The target was a YdhG-like domain-containing protein.

Target sequence: MSSFDDYLDSVADAADRAALQHVREVVLAVEPTAEEGTSYAMPAFRFRSKPLLGVTAAKTHLSLFPFSPAVIDAVRHRLDGHRLSKGTVRFTAETPVPDEILLEIVRLRRAEITG

Starting minibinder sequence: GPEEEALRAMEAIVRAVVEGLGLTREQAESAFDYLLRQAVEIGDEEEVDRIALEVFRKFIDDEDKARRFVIKFGDYVRAKYGPDFWERARRARQ

A model of the two together, with the target as the first chain:
Amino acid sequence: MSSFDDYLDSVADAADRAALQHVREVVLAVEPTAEEGTSYAMPAFRFRSKPLLGVTAAKTHLSLFPFSPAVIDAVRHRLDGHRLSKGTVRFTAETPVPDEILLEIVRLRRAEITG
Amino acid sequence: GPEEEALRAMEAIVRAVVEGLGLTREQAESAFDYLLRQAVEIGDEEEVDRIALEVFRKFIDDEDKARRFVIKFGDYVRAKYGPDFWERARRARQ
């Protein structure tokens, strides 16, 4: 069982699990060879041995960690300011990151990794 | 040289921790000294990252912020011991 599946099992709320599973599906749609693992003590998808996207469930929200200030800056204007912090995009199962923006986040980070 | 550049990077990271966590400089230095000992003694990045998260969560209620400081700690280790530290540590542990 992958570490991501283990993490999902630890997330009590079913809607949160489904939302995180959807993020997994989008990541794999952009990069089918992405590996599931851990980076910096958080669940993370990795590509070419670099962290592609981290995802977590906190007590009151879910978070995306693109590991890139530049990716955050590129999508900032398309997201509600309440959904951003310095290195994190916050969302909930009820108010998810729109698929078009989630795809862009993953594609931009992937492009940084490929150089 | 490279050692001086690494020290400046370390100082910037310690300062960011002090400002971001509201710790005294002494507290921040103590936490980093402890975590550096764990890095050397354990030599496994995943285990040390888990310990670092545990340490930072003692001072930070915001889980996202605590995880961002684990990333900063990773930068600190690479600045202090070189970018390939974890690879070297893993080989030495085996």

All structures and effects on binding reported here came from computation, not from experiment.

Introduced into the starting design, R67V+V70I severely impaired predicted binding. Both positions lay in helix 4 of the binder, where Arg67 had hydrogen-bonded to the backbone of target Ala41 and rested against Met42, Thr56 and Phe65, while Val70 had packed against target Tyr40. The candidate could not be placed reliably on the target, and this comparison alone could not apportion the loss between the two mutations.

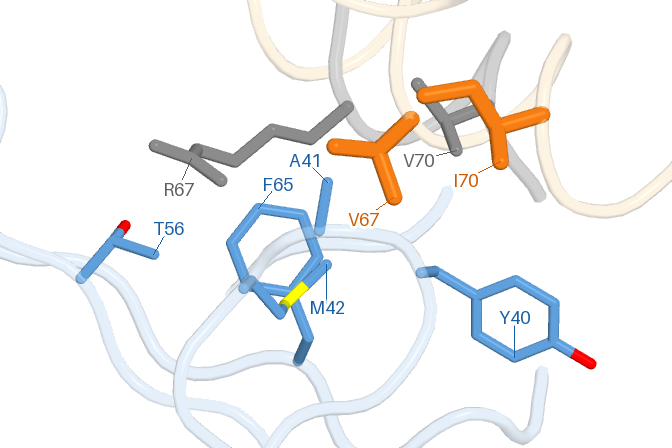
R67V+V70I is overlaid on the parent's pose, with old side chains in gray, new ones in orange, and target Tyr40, Ala41, Met42, Thr56 and Phe65 in blue. Only one of the repeated predictions is pictured each time, with dashes for its possible hydrogen bonds; some don't hold up in repeat predictions, and the text doesn't count them.

For R67V alone, predicted affinity was heavily compromised, again without a dependable binding mode. This mutation was therefore sufficient to disrupt the modelled complex. A short, branched valine has neither the reach of arginine nor a side-chain hydrogen-bond donor, and probably could not maintain the link to target Ala41.

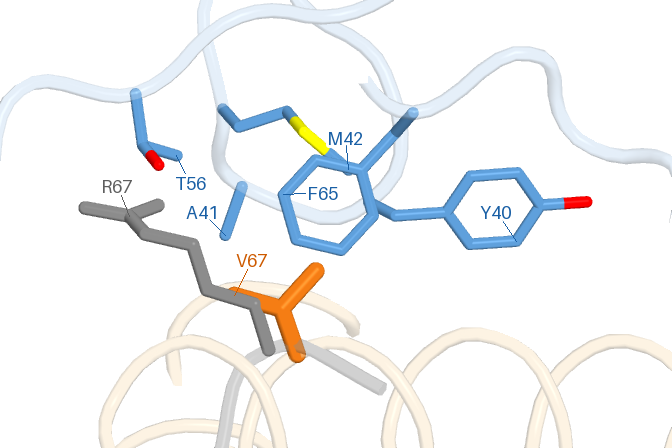
R67V is shown with target Tyr40, Ala41, Met42, Thr56 and Phe65.

In the presence of V70E, modelled binding appeared greatly diminished. Binder Val70 had offered a small hydrophobic surface to target Tyr40, whereas the glutamate candidate found no well-defined position. The likely cause was the cost of stripping water from a carboxylate at a nonpolar contact.

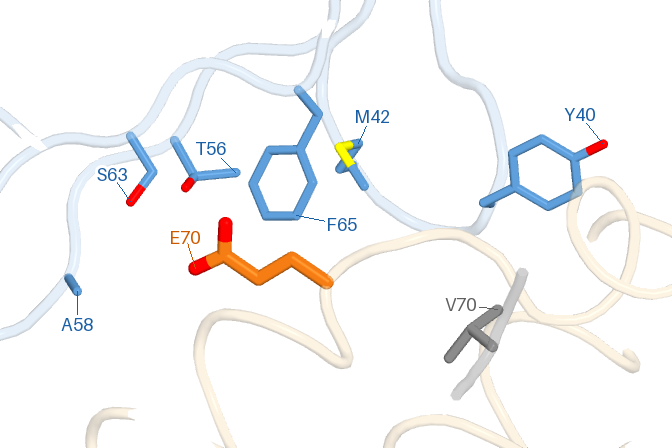
V70E is overlaid on the parent's pose, near target residues including Tyr40, Met42 and Phe65.

As a variant of the parent, D62W+I71R was predicted to be a much weaker binder. Asp62, in the binder loop before helix 4, had formed a salt bridge with target Arg90, and Ile71, within that helix, had lain against target Tyr40 and Phe67. No trustworthy complex emerged. Removing the ion pair, placing a charge at the aromatic contact, or both could have been responsible.

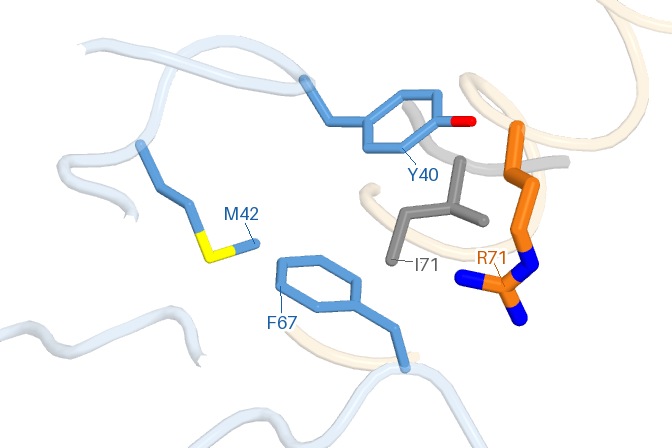
I71R is overlaid on the parent's pose beside target Tyr40, Met42 and Phe67.

Swapping in R50V+R67K left a far weaker predicted binder. Arg50, in binder helix 3, had only grazed target Ala41, and the new contacts were unknown because the candidate's placement was uncertain. Lysine keeps the charge of Arg67 but lacks its flat guanidinium group, which suggested that charge alone was insufficient there, although a contribution from R50V could not be excluded.

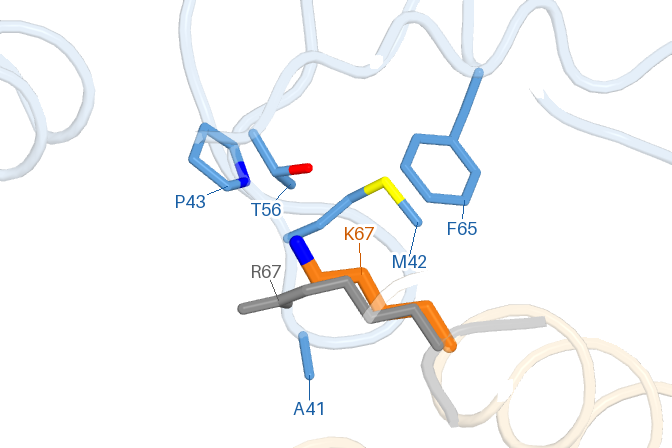
R67K is overlaid on the parent's pose with target Ala41, Met42, Pro43, Thr56 and Phe65.

Placed in the parent, D64I sharply impaired computed binding. Asp64, in binder helix 4, had hydrogen-bonded to target His61 and Ser63, paired with target Arg90, and packed against His61, Phe65 and Thr88. Isoleucine can supply none of those polar interactions, which plausibly explained why the candidate had no convincing bound arrangement.

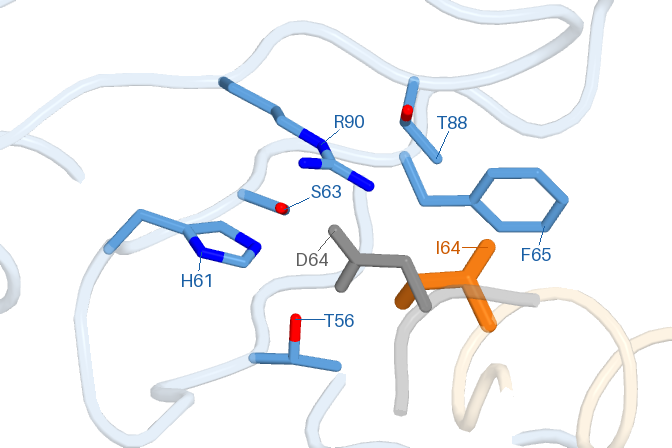
D64I is shown among target Thr56, His61, Ser63, Phe65, Thr88 and Arg90.

Predicted affinity for R68E was greatly improved, and this candidate replaced the starting design as the parent. In binder helix 4, Arg68 had hydrogen-bonded to target Ser85 and Thr88 and touched Gly87. Glutamate kept these partners and added packing against Thr88. So modest a change in contacts suggested that charge also mattered: this part of the target carried Lys86 and Arg90, and may have accommodated an acid more readily than another base.

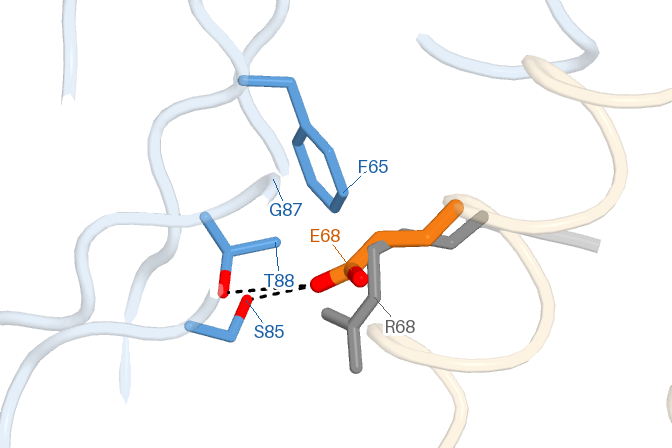
R68E is shown with target Phe65, Ser85, Gly87 and Thr88.

With D62E+E68T, binding appeared diminished in the prediction. Glu62 preserved the binder loop's salt bridge to target Arg90, but Thr68 lost the hydrogen bonds to target Ser85 and Thr88 and merely brushed Phe65, Lys86 and Thr88. Threonine was probably too short to span the gap, though neither mutation was tested separately. The parent kept Asp62 and Glu68.

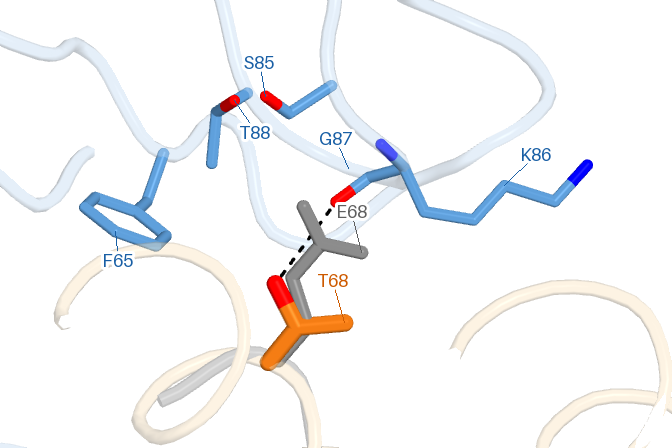
E68T is shown with target Phe65, Ser85, Lys86, Gly87 and Thr88.

The R90K variant was predicted to bind about as effectively as its parent. This mutation concerned the binder's own Arg90, in helix 5, where neither arginine nor lysine made lasting contact with the target. A neutral result was consistent with a conservative exchange outside the interface, and the mutation was not retained.

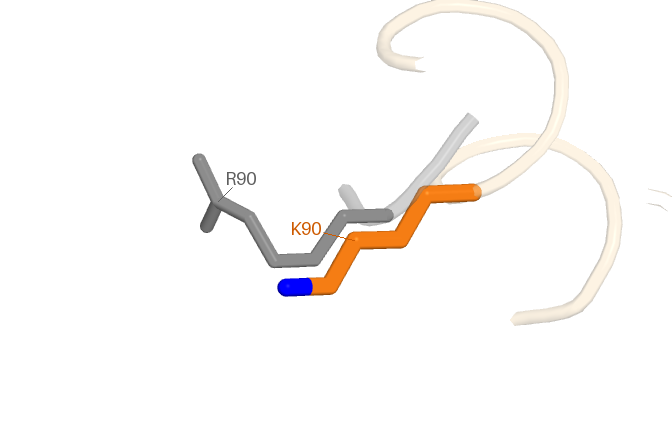
R90K is shown on the binder, with no target residue close enough to draw.

Introducing G20N+F59L produced a stronger predicted binder, and both mutations were carried forward. In binder helix 1, Asn20 reached target Lys86, where glycine had made no stable contact. Position 59, in helix 3, did not engage the target as either phenylalanine or leucine, and binder Glu68 lost its packing against target Thr88. The new contact offered one explanation and altered packing within the binder another, so the gain could be assigned only to the pair.

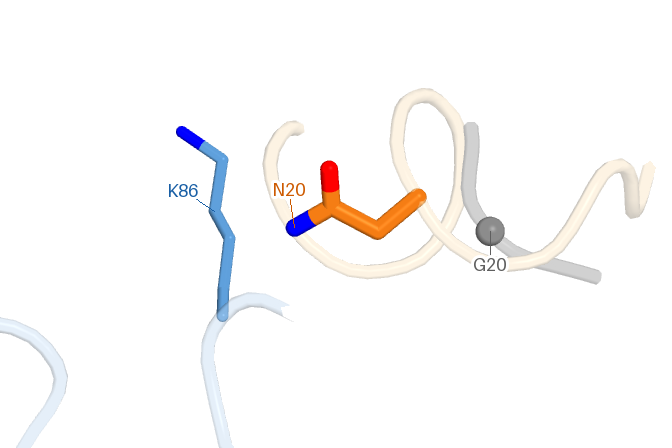
G20N is shown beside target Lys86.

Made in this new parent, F56G boosted predicted binding and was also kept. Neither phenylalanine nor glycine at this helix 3 position contacted the target consistently, but binder Glu68 gained a hydrogen bond to the backbone of target Gly87. The effect was presumably indirect: removing a bulky ring may have let the binder's helices settle differently against the target.

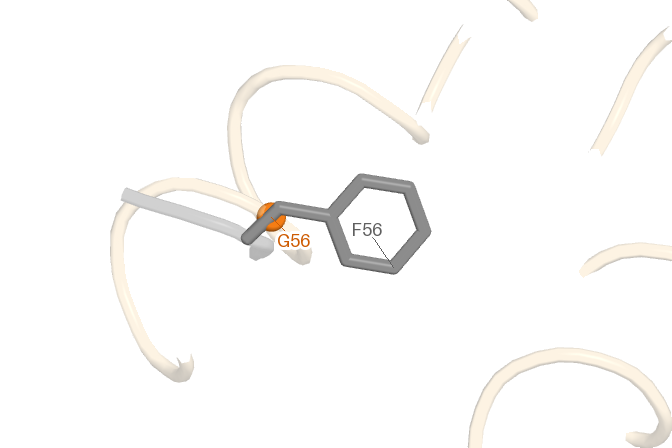
F56G is shown with no target residue near enough to be included.

Computed affinity for D64W was severely compromised. The parent's Asp64 had still joined target His61, Ser63 and Arg90, whereas the tryptophan candidate could not be positioned with confidence. Isoleucine and tryptophan differ greatly in shape, so their shared outcome pointed to the loss of the small, charged carboxylate as the common cause.

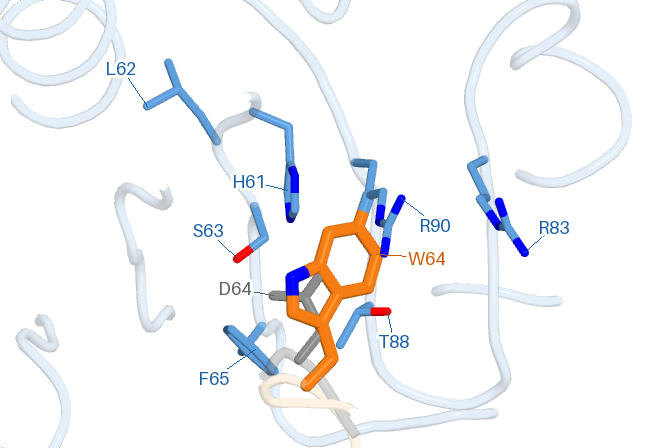
D64W is shown among target residues including His61, Ser63, Phe65, Thr88 and Arg90.

In the presence of G74L, predicted binding appeared much diminished. Gly74, in binder helix 4, had scarcely met target Tyr40. Leucine packed against that residue, but the hydrogen bond from binder Glu68 to the backbone of target Gly87 disappeared. The added bulk may have acted as a wedge, gaining a local contact while displacing the rest of the helix.

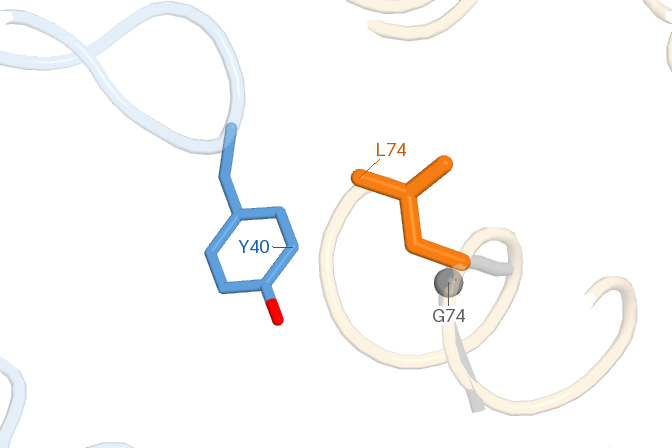
G74L is shown next to target Tyr40.

Relative to the parent, N20D+I71F was a far weaker binder in the prediction. Binder Asp20 stayed against target Lys86 and added a salt bridge to it. Binder Phe71 still touched target Tyr40 and Phe67 but lacked the contact with Phe65 that Ile71 made in the parent, and the bond from Glu68 to target Gly87 was lost. A poorly fitting ring seemed the likelier cause, although the mutations were not separated. An extra salt bridge was evidently no guarantee of a gain.

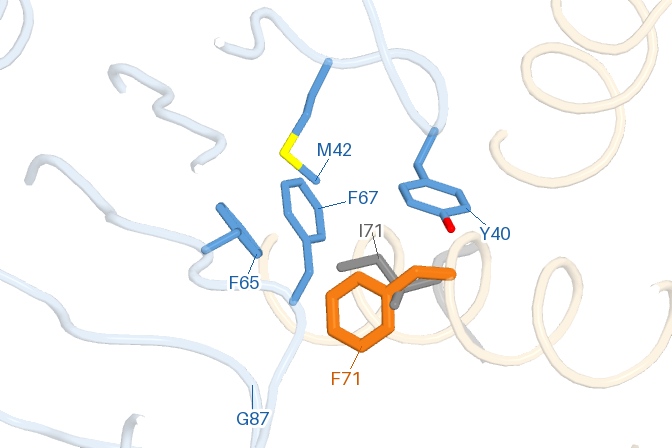
I71F is shown with target Tyr40, Met42, Phe65, Phe67 and Gly87.

Swapping in K72I+G74F left the design with much weaker expected binding. In binder helix 4, Ile72 gave up the glancing contact that lysine had made with target Pro69, while Phe74 came to rest on target Tyr40. Binder Glu68 again lost its bond to target Gly87. The resemblance to G74L suggested crowding at position 74, without ruling out an effect of K72I.

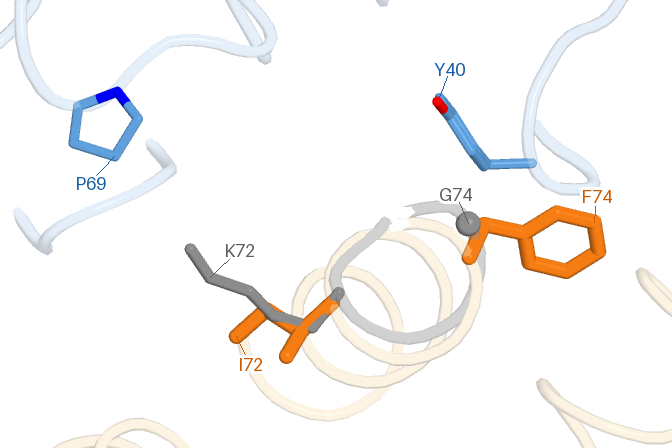
K72I+G74F is shown with target Tyr40 and Pro69.

Introduced into the parent, V70M impaired modelled binding. Methionine maintained the contact that valine had made with target Tyr40, but Leu53, in binder helix 3, no longer packed against target Ala41. The longer side chain may have held the neighbouring surfaces apart. Taken with the larger loss from V70E, this implied that position 70 favored a residue both nonpolar and compact.

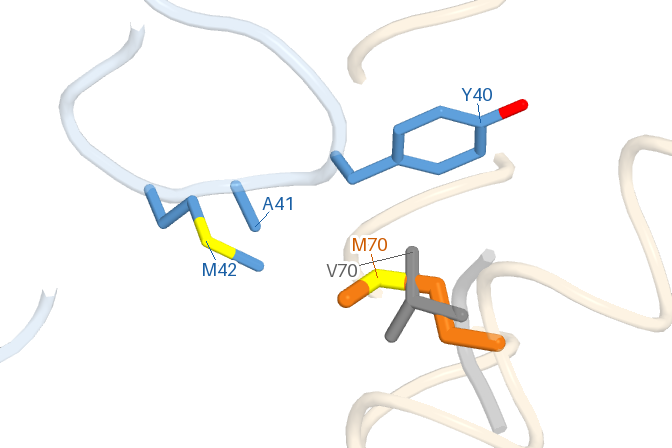
V70M is shown with target Tyr40, Ala41 and Met42.

For D62L, predicted affinity was compromised. Leucine abolished the binder loop's salt bridge with target Arg90 and made no persistent contact in its place. This single mutation supported a role for the acid at position 62, although the penalty was smaller than for replacing binder Asp64, which engaged the same arginine within a wider polar network.

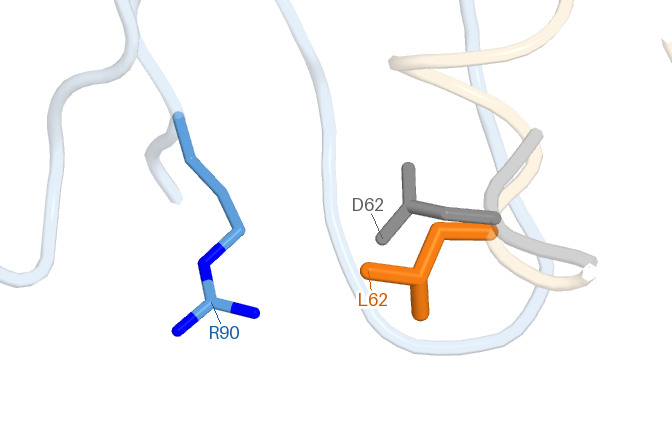
D62L is shown beside target Arg90.

With G56A, computed binding appeared essentially unaffected, and the parent kept glycine. Neither residue at this helix 3 position was in sustained contact with the target. The tolerance of alanine suggested that the earlier gain from F56G owed more to the removal of bulk than to the particular flexibility of glycine.

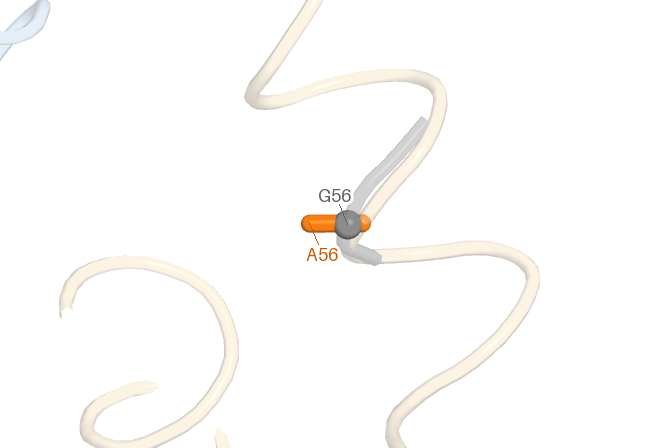
G56A is shown with no target residue within drawing distance.

As a variant of the parent, F85Y was predicted to be a roughly equal binder and was not adopted. Position 85, in binder helix 5, made no regular contact with the target before or after the mutation, so the added hydroxyl presumably had no partner across the interface.

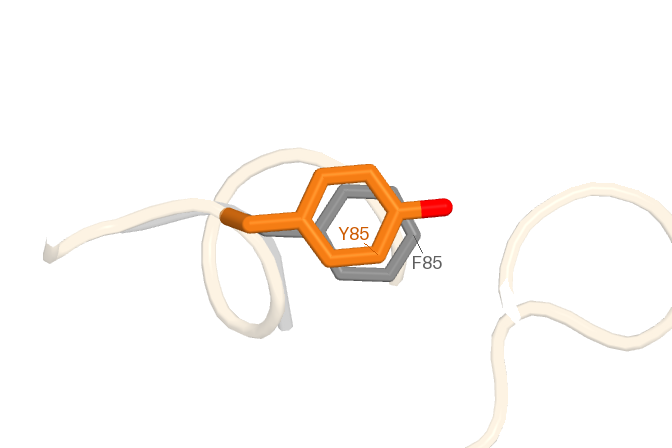
F85Y is shown on the binder, without any target residue close enough to appear.

The best design overall was G20N+F56G+F59L+R68E, which had a confidently modelled interface and was predicted to bind far better than the starting design.

Final sequence: GPEEEALRAMEAIVRAVVENLGLTREQAESAFDYLLRQAVEIGDEEEVDRIALEVGRKLIDDEDKAREFVIKFGDYVRAKYGPDFWERARRARQ

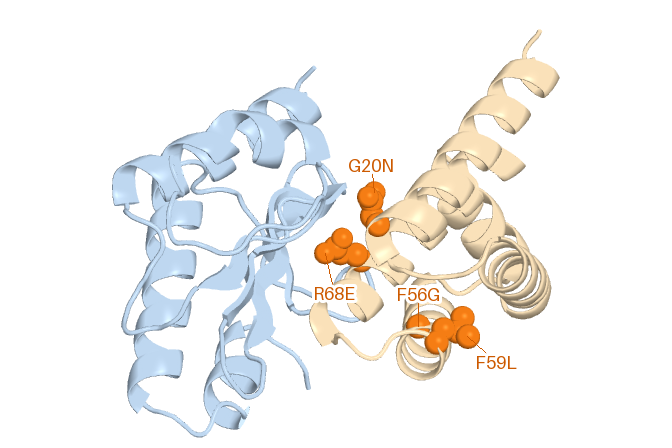
The whole final complex is shown with the target in pale blue, the binder in pale orange, and the side chains that differ from the start as orange spheres.

Taken together, the predictions favored an interface carried by binder helix 4. Its polar anchors were aspartate at position 64, facing target His61, Ser63 and Arg90; arginine at 67, reaching the backbone of target Ala41; and glutamate at 68, bonding to target Ser85, Gly87 and Thr88. Aliphatic side chains suited the target's aromatic patch, with valine at 70 against Tyr40 and isoleucine at 71 against Tyr40, Phe65 and Phe67, while glycine at 74 appeared to leave room for Tyr40. Outside this helix, the predictions favored an acid at 62 for target Arg90, a small residue at 56, and Asn20 and Leu59 as a pair. Binder Asp49, Leu53 and Arg78 also contacted target Tyr40 or Ala41 in the final model, but were never varied.

The predictions argued against hydrophobic replacements for the acids at 62 and 64, loss of the arginine at 67, a positive charge at 68, a charged or longer side chain at 70, and bulk at 56 or 74. Lysine at 67, threonine at 68, and arginine or phenylalanine at 71 were also disfavored, though only on the evidence of double mutants. Added contacts did not by themselves improve predicted binding, and several came at the expense of interactions elsewhere on the interface.